The site on this Knr4/Smi1-like domain-containing protein from Nocardia poses a problem of mixed chemistry. Methionines, leucines and aromatic rings offer a greasy surface, but acids and arginines lie close beside them, so a binder has to cover the nonpolar parts while accommodating charges of both signs. All the structures and outcomes here were computed, so they are predictions of binding and not measurements.

The target sequence was: MSFVADLVADLRRKGLTGPAQVKGCTAEEINALMEAQGVTSLPESYREFLECMGKDPYWLSQMGEWDYDWLLESKSLAREVVVEDYAGDFDGLEDIFVFQTHQGYMFYFFRGENLKDPDPRFYIFDGSRPIRLSDSTFNRWLSGLARYLPTELEMRNRNR

The starting design, a 63-residue minibinder, was: RYKYRDLYKEFGDALKDVTDEKEAEKIYEIYLEKFKEKFGPSEDFFFEFSFFFYFYINDVVLR

The two are predicted to dock like this:
């Protein structure tokens, strides 16, 4: 059983996947996403994420746009952000894979050299800082978000 | 579309040189009030912003 499949099963047992339940991508949808972003491989951990919940990651969407339909366009939008909003140069970023965005200005990505790593760290662009390497691998990041969900829901229930 | 984008960018810029969690929390409170003033109060937004802040501060700003 994969790490991500176990994580999703645990969220379901805790009632944290929402009324619509999470929904994964098919192999054809993953291939289309790879073609849209111009890559030939994906980290094993991220591919497992797509298979388990990539079409509708539900509560994890509190961190931004992770879903398959959005990601088909996300690299083009990242290019716009870098070039047009921050007057930057996208030449060093043509090989990236964008896996999450937030509000159309911030994006999370793997570099081309990391796409064959089974569970890589990732990079963040937010325009306010130099591109930054994460402290967490993708699986650790995802696990942290899932672990925090009960705390967030408890705070929501107390506040107003 | 992205009605919160400009204020989120401003918030990110305000955190640019912050290295202390207490200072980051003060800036969070300032921007929570700015979001409420510009867009009105929203419990759903409050929880989304608080979720974002927790992970953004820990994995982007302070790390």
């Amino acid at each position: 059983m994969s790490f991500v499949a176990d994580l999703v099963a645990d969220l379901r047992r805790k009632g944290l996947t929402g009324p619509a339940q999470v929904k994964g991508c098919t192999a054809e949808e993953i291939n289309a996403l790879m073609e849209a972003q111009g890559v030939t491989s994906l980290p094993e951990s991220y591919r497992e994420f797509l298979e388990c919940m990539g079409k509708d990651p539900y509560w994890l969407s509190q961190m931004g746009e992770w879903d398959y339909d959005w990601l088909l366009e996300s690299k083009s939008l990242a290019r716009e952000v870098v070039v047009e909003d921050y007057a930057g140069d996208f030449d060093g970023l043509e090989d990236i894979f964008v896996f999450q965005t937030h509000q159309g200005y911030m994006f999370y990505f793997f570099r081309g050299e990391n796409l064959k790593d089974p569970d890589p760290r990732f990079y963040i662009f937010d325009g306010s800082r130099p591109i930054r390497l994460s402290d967490s691998t993708f699986n650790r990041w995802l696990s942290g978000l899932a672990r925090y969900l009960p705390t967030e829901l408890e705070m929501r229930n107390r506040n107003r | 579309r992205y009605k919160y984008r400009d204020l989120y960018k401003e918030f990110g810029d305000a955190l640019k040189d912050v290295t202390d969690e207490k200072e980051a929390e003060k800036i969070y409170e300032i921007y929570l009030e700015k979001f409420k003033e510009k867009f009105g109060p929203s419990e759903d937004f409050f929880f989304e912003f608080s979720f974002f802040f927790y992970f953004y501060i820990n994995d982007v700003v302070l790390r």

The binder met the target mainly through its first and third helices. The first ran past the target's H102, Q103 and Y105 toward S128 and R129. The third presented a row of aromatic side chains to the target's M63, M106 and the helix bearing Y148. Each mutant was made from the running best and compared with it.

The first mutant combined Y2K and L15F, and was expected to make no real difference. The binder's Y2, in the N-terminal loop, had rested against the target's W70, Q103 and G104, and lysine kept only G104. Position 15, in the first helix, lost its backbone hydrogen bond to the target's R129. A new salt bridge from the binder's R1 to the target's D67 may have offset these losses. Neither edit was kept.

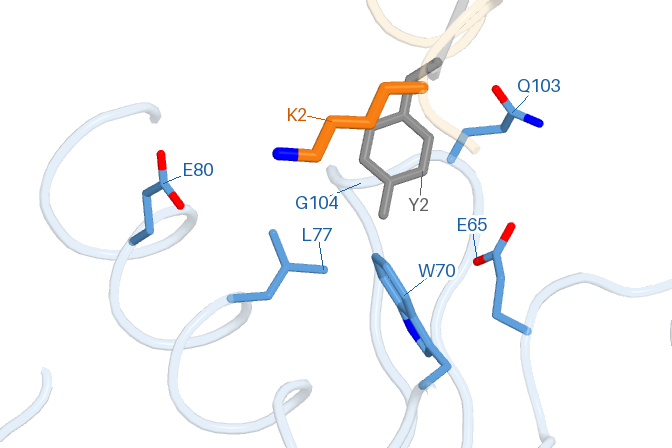
Y2K, with the old side chain in gray, the new one in orange and target residues, including W70, Q103 and G104, in blue. The close-ups each come from a single predicted structure, whose polar contacts are dashed; the text goes by what most predictions agree on, which may be fewer bonds.

E48N with L62N was expected to hurt. The binder's E48, in the third helix, had only grazed the target's Q62 and E152, and its L62, in the C-terminal loop, had no lasting partner. The mutant could not be placed reliably on the target, and such sparse contacts did not explain why.

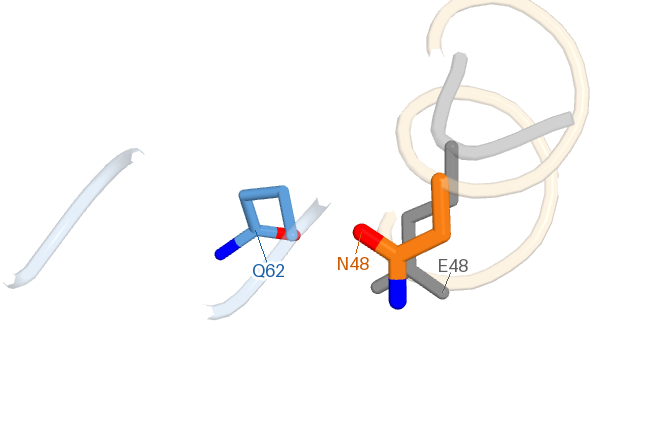
E48N beside the target's Q62.

Y2G alone left the prediction essentially unchanged. Glycine gave up the ring's contacts with the target's W70 and G104 and just brushed Q103. Evidently this tyrosine contributed little overall, perhaps because a flexible terminus gives back in lost freedom what it gains by touching the target. The starting design remained the running best.

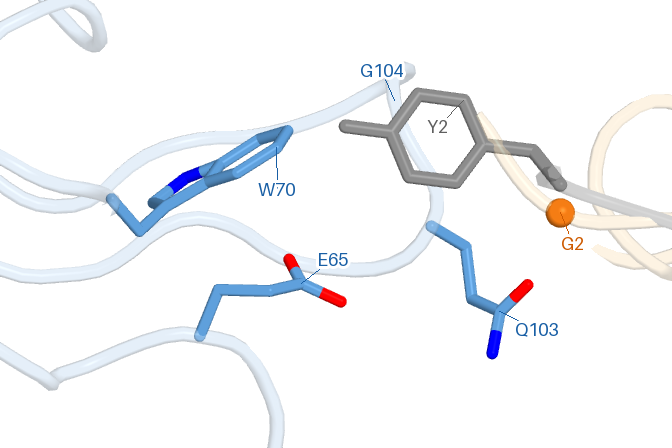
Y2G with the target's E65, W70, Q103 and G104.

Pairing R5K with F51D was expected to hurt, and gave no trustworthy model of the complex. The binder's R5, in the first helix, had formed a salt bridge with the target's D85 and lain along Q103 and Y105. Its F51, in the third helix, had touched the target's Q62, M63 and E152. Aspartate there would plausibly be repelled by E152, while lysine has less reach than arginine, so either edit could have been responsible.

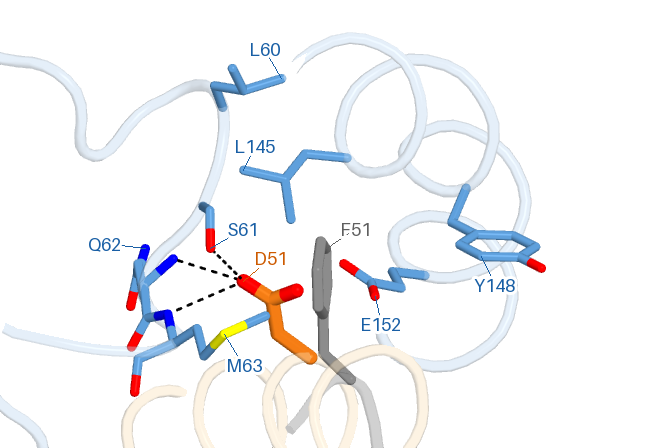
F51D among the target's Q62, M63, Y148 and E152.

The mutant carrying D13G and Y54F was expected to neither help nor hurt, and was set aside. Glycine in the first helix lost the hydrogen bonds that D13 had made with the target's S128. Phenylalanine in the third helix leaned on the target's Y148 just as tyrosine had. Both the S128 bonds and the hydroxyl therefore looked dispensable, although the edits could have masked each other.

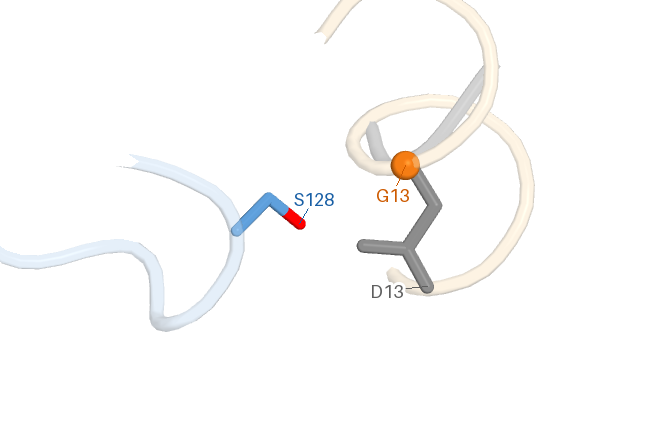
D13G next to the target's S128.

F51R, on its own, was expected to help. Where phenylalanine had simply lain against the target's Q62, M63 and E152, arginine formed a salt bridge with E152, hydrogen-bonded to the backbone of Q62 and rested against Y148. Its long aliphatic stem and charged tip seemed well suited to a border between greasy and acidic surface. The gain came despite the nearby positive charge of the target's R156 and lost contacts with W141. This became the running best.

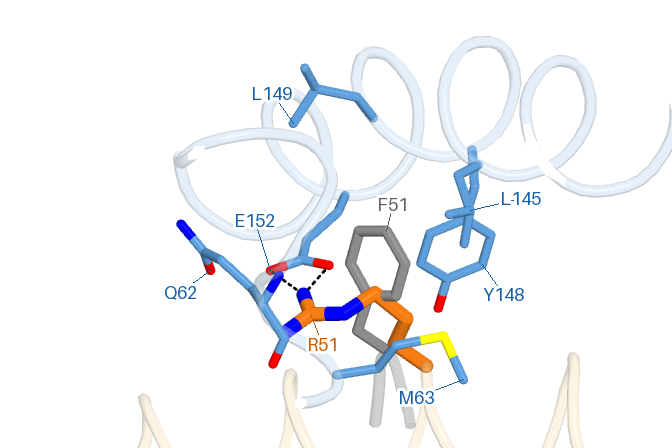
F51R with the target's Q62, M63, Y148 and E152.

R5D together with R63G was expected to hurt badly, and no convincing bound arrangement emerged. The binder's R5 had hydrogen-bonded to the target's Q103 and covered G104 and Y105. Aspartate is too short to do the same job and would bring a negative charge toward the target's D85. Glycine also removed the side chain that the binder's last residue had laid against the target's R132 and D135, so the charge reversal was only the likelier cause.

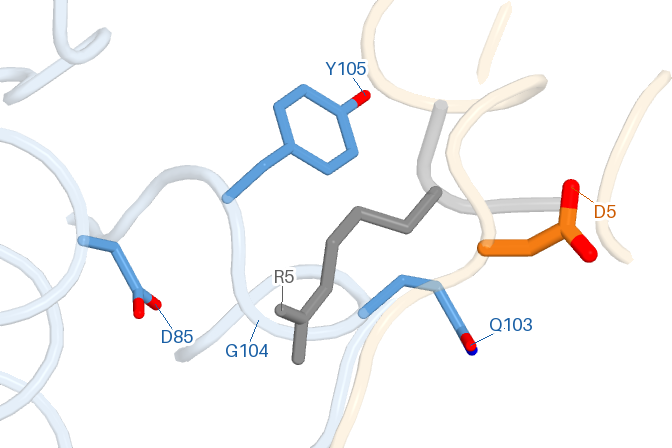
R5D near the target's D85, Q103, G104 and Y105.

Even the conservative E48D was expected to hurt. Glutamate had made only fleeting contact with the target's Q62, and aspartate did no more with R156, so the contacts offered little explanation. Aspartate is a poorer helix former than glutamate, as is the asparagine tried earlier, and both may have unsettled the third helix.

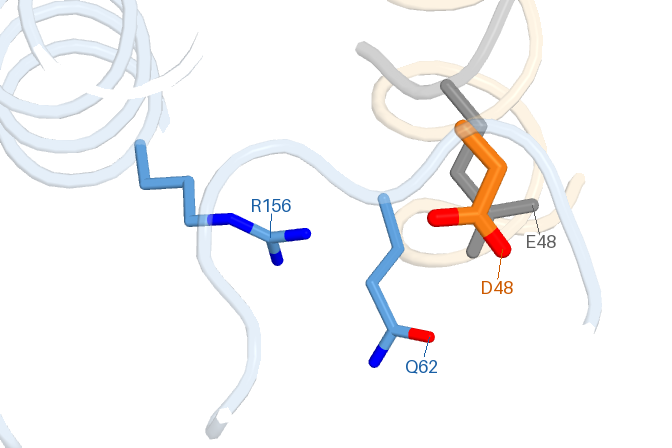
E48D with the target's Q62 and R156.

Next came K16E with R63K, a pair expected to hurt. Position 16, in the first helix, stayed at the fringe of the target's R129 whichever charge it carried. The terminal lysine left the target's R132 for S134 and the backbone of L133, while keeping D135. Farther away, the binder's R51 lost its hold on the target's Q62. The cost could not be assigned to either edit.

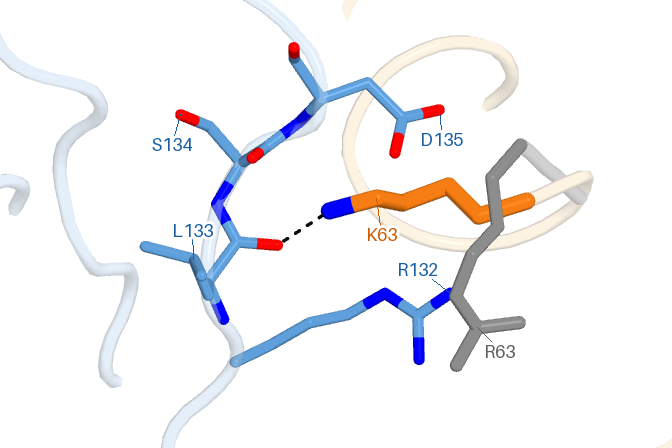
R63K alongside the target's R132, L133, S134 and D135.

The single edit F55Q was expected to hurt. The binder's F55, in the third helix, had sat among the target's M63, G144, L145 and Y148. Glutamine still reached M63 and L145 but lost the other partners. A broad ring can lie close against a helix where glycine leaves room, and a slimmer polar side chain probably covered that hydrophobic hollow poorly.

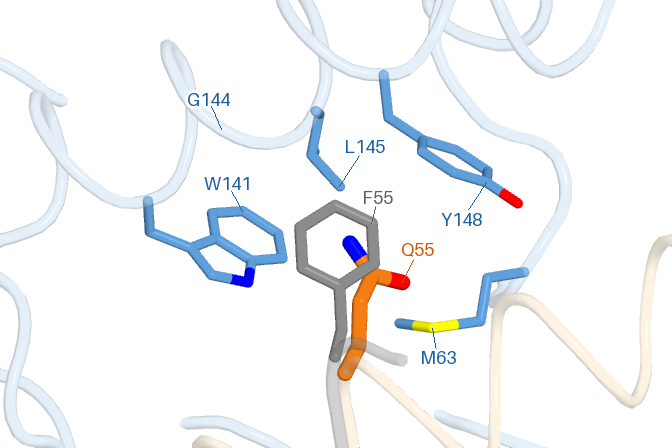
F55Q amid the target's M63, W141, G144, L145 and Y148.

F47I and R63P together were expected to help. Isoleucine, in the third helix, met the same target residues as phenylalanine had, E152, M155 and R156, so a ring was not needed there. Proline stayed against the target's R132 and gave up D135, but it removed a positive charge that had sat close to that arginine. The binder's R51 also gained a backbone hydrogen bond with the target's Y148. Relief of repulsion or a better-seated helix could each account for the gain, and both edits passed into the running best.

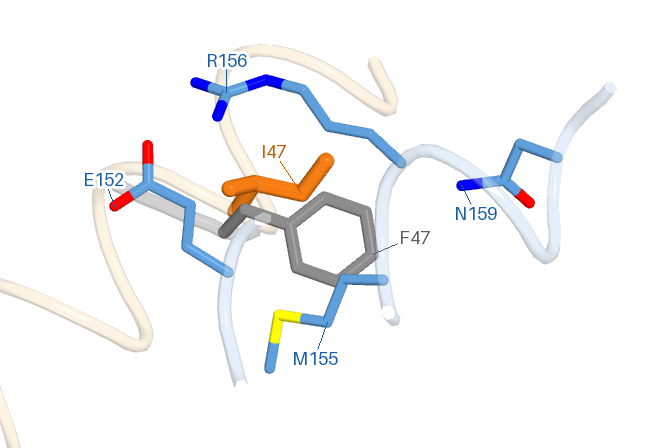
F47I against the target's E152, M155, R156 and N159.

Combining K9V with F55I was expected to hurt. Valine, in the first helix, preserved lysine's contact with the target's Y105. Isoleucine at 55 kept only M63, losing G144, L145 and Y148, and the binder's R51 shifted from the target's Q62 toward L60. Although the edits were not separated, this agreed with F55Q and suggested that the hollow needed the size and shape of a ring as well as its hydrophobicity.

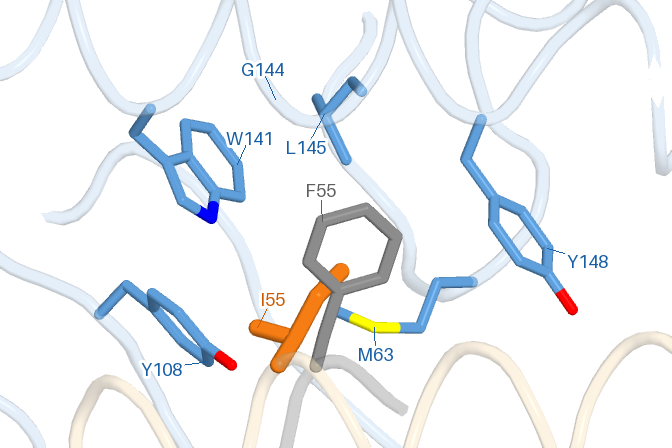
F55I with the target's M63, G144, L145 and Y148.

With Y4N and Y56L, the mutant was expected to hurt a great deal, and its position on the target became uncertain. The binder's Y4 had hardly reached the target's Q103. Its Y56, in the third helix, had lain against M106 and hydrogen-bonded to D126 and R129, a double role that leucine cannot fill without a hydroxyl. That made Y56L the stronger suspect, though Y4 might have supported the binder's own fold.

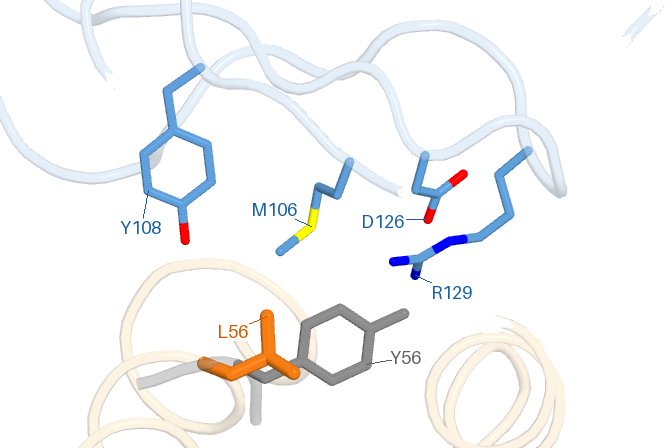
Y56L near the target's M106, Y108, D126 and R129.

K9D with I47E was also expected to hurt severely, leaving no dependable complex to inspect. The binder's K9 had rested on the target's Y105, and its I47 on E152, M155 and R156. Both edits put a carboxylate where a hydrocarbon stretch had been in contact. Glutamate at 47 might have paired with R156, but it would also have faced E152 and made a poor partner for methionine.

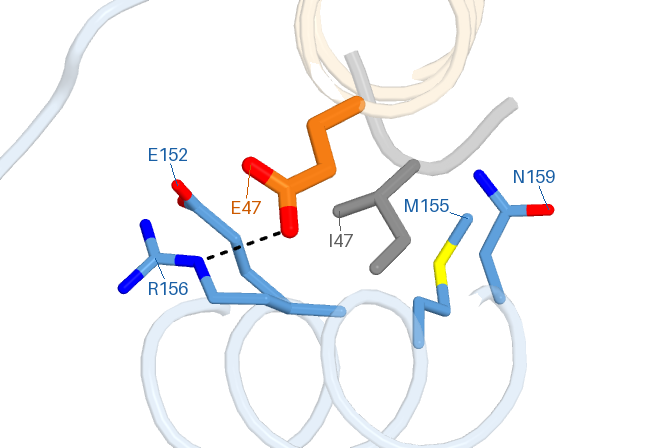
I47E by the target's E152, M155, R156 and N159.

The pair L15Q and F52Y was expected to hurt by a wide margin. Position 15 lost its backbone hydrogen bond to the target's R129, a loss that had been tolerated in the first mutant. In the third helix, F52 had nestled against the target's H102 and M106. Tyrosine kept H102, gained M63 and hydrogen-bonded to Y105, but left M106, while the binder's R51 lost its hydrogen bonds with Q62 and Y148. Making room for the hydroxyl may have displaced the helix, or glutamine may have disturbed the binder's own packing.

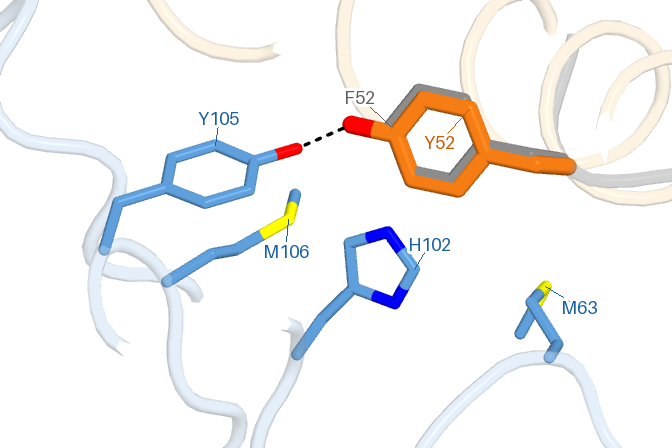
F52Y among the target's M63, H102, Y105 and M106.

R5Q, made together with K16E, was expected to hurt. Glutamine still hydrogen-bonded to the backbone of the target's Q103 and touched Y105, but had no positive charge to offer the nearby D85. Position 16 remained only loosely associated with the target's S128 and R129. Every replacement of R5 had now fared worse, but always with a second edit, and K16E had already appeared in another mutant that lost ground.

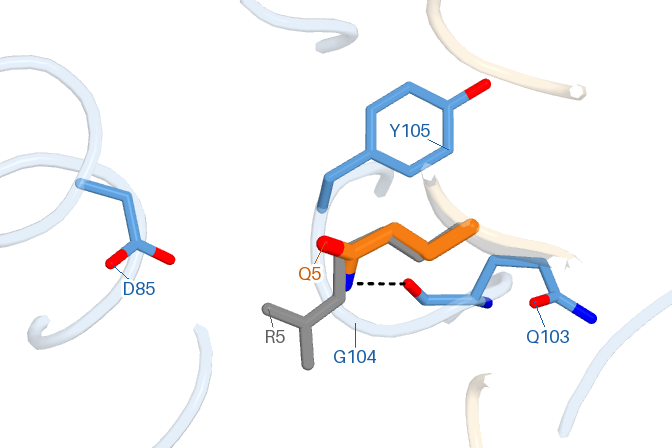
R5Q with the target's D85, Q103, G104 and Y105.

The combination of Y2F and K16R was expected to help. Tyrosine had by then been touching only the target's Q103 and G104, and phenylalanine extended this to E65 and W70. Arginine turned the loose approach at position 16 into hydrogen bonds with the backbone of the target's S128 and with R129, the latter through its own backbone. The earlier tolerance of position 2 hinted that arginine mattered more, but neither edit was tested alone. Both were carried into the running best.

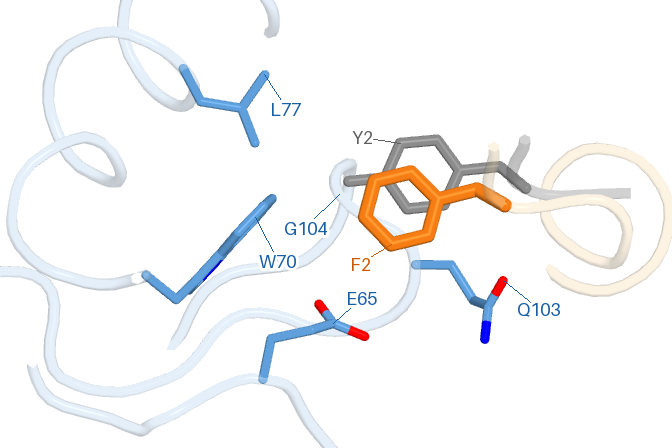
Y2F beside the target's E65, W70, Q103 and G104.

E33K was expected to have no appreciable effect, and was not kept. This position in the binder's second helix had no persistent contact with the target before or after, which probably explained why reversing its charge mattered so little.

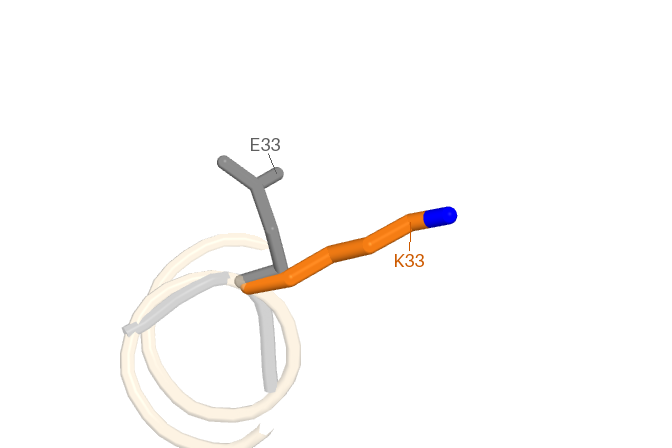
E33K, with no target residue close enough to be drawn.

The best design overall thus carried Y2F, K16R, F47I, F51R and R63P. It was predicted to bind far better than the starting design, and its interface was modelled with confidence.

Its sequence was: RFKYRDLYKEFGDALRDVTDEKEAEKIYEIYLEKFKEKFGPSEDFFIEFSRFFYFYINDVVLP

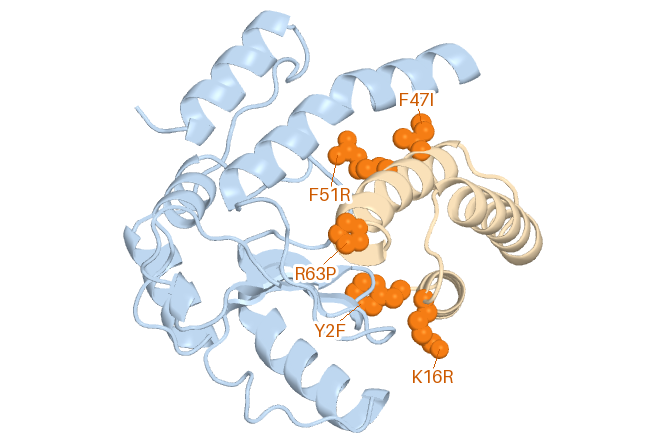
The whole final complex, with the target in pale blue, the binder in pale orange and the side chains that differ from the start as orange spheres.

Taken together, the predictions favored a third helix with an aromatic centre and a well-placed positive charge. The clearest evidence, from single edits, was for arginine at binder position 51, paired with the target's E152, for phenylalanine at 55, in the hollow formed by M63, G144, L145 and Y148, and for glutamate over aspartate at 48. Paired edits gave less certain support to phenylalanine at 52 against the target's H102 and M106, tyrosine at 56 reaching D126, and a nonpolar side chain such as isoleucine at 47 against M155.

On the same paired evidence, the predictions favored arginine at binder position 5, by the target's D85 and Y105, arginine at 16, by S128 and R129, and an uncharged proline at 63, beside R132. Positions 2 and 33 were permissive, and 13 and 54 appeared to be. They argued against removing the rings at 55 and 56, adding a hydroxyl at 52, or introducing acids at 5, 9, 16, 47 or 51, since every mutant with one of those changes was expected to bind less well.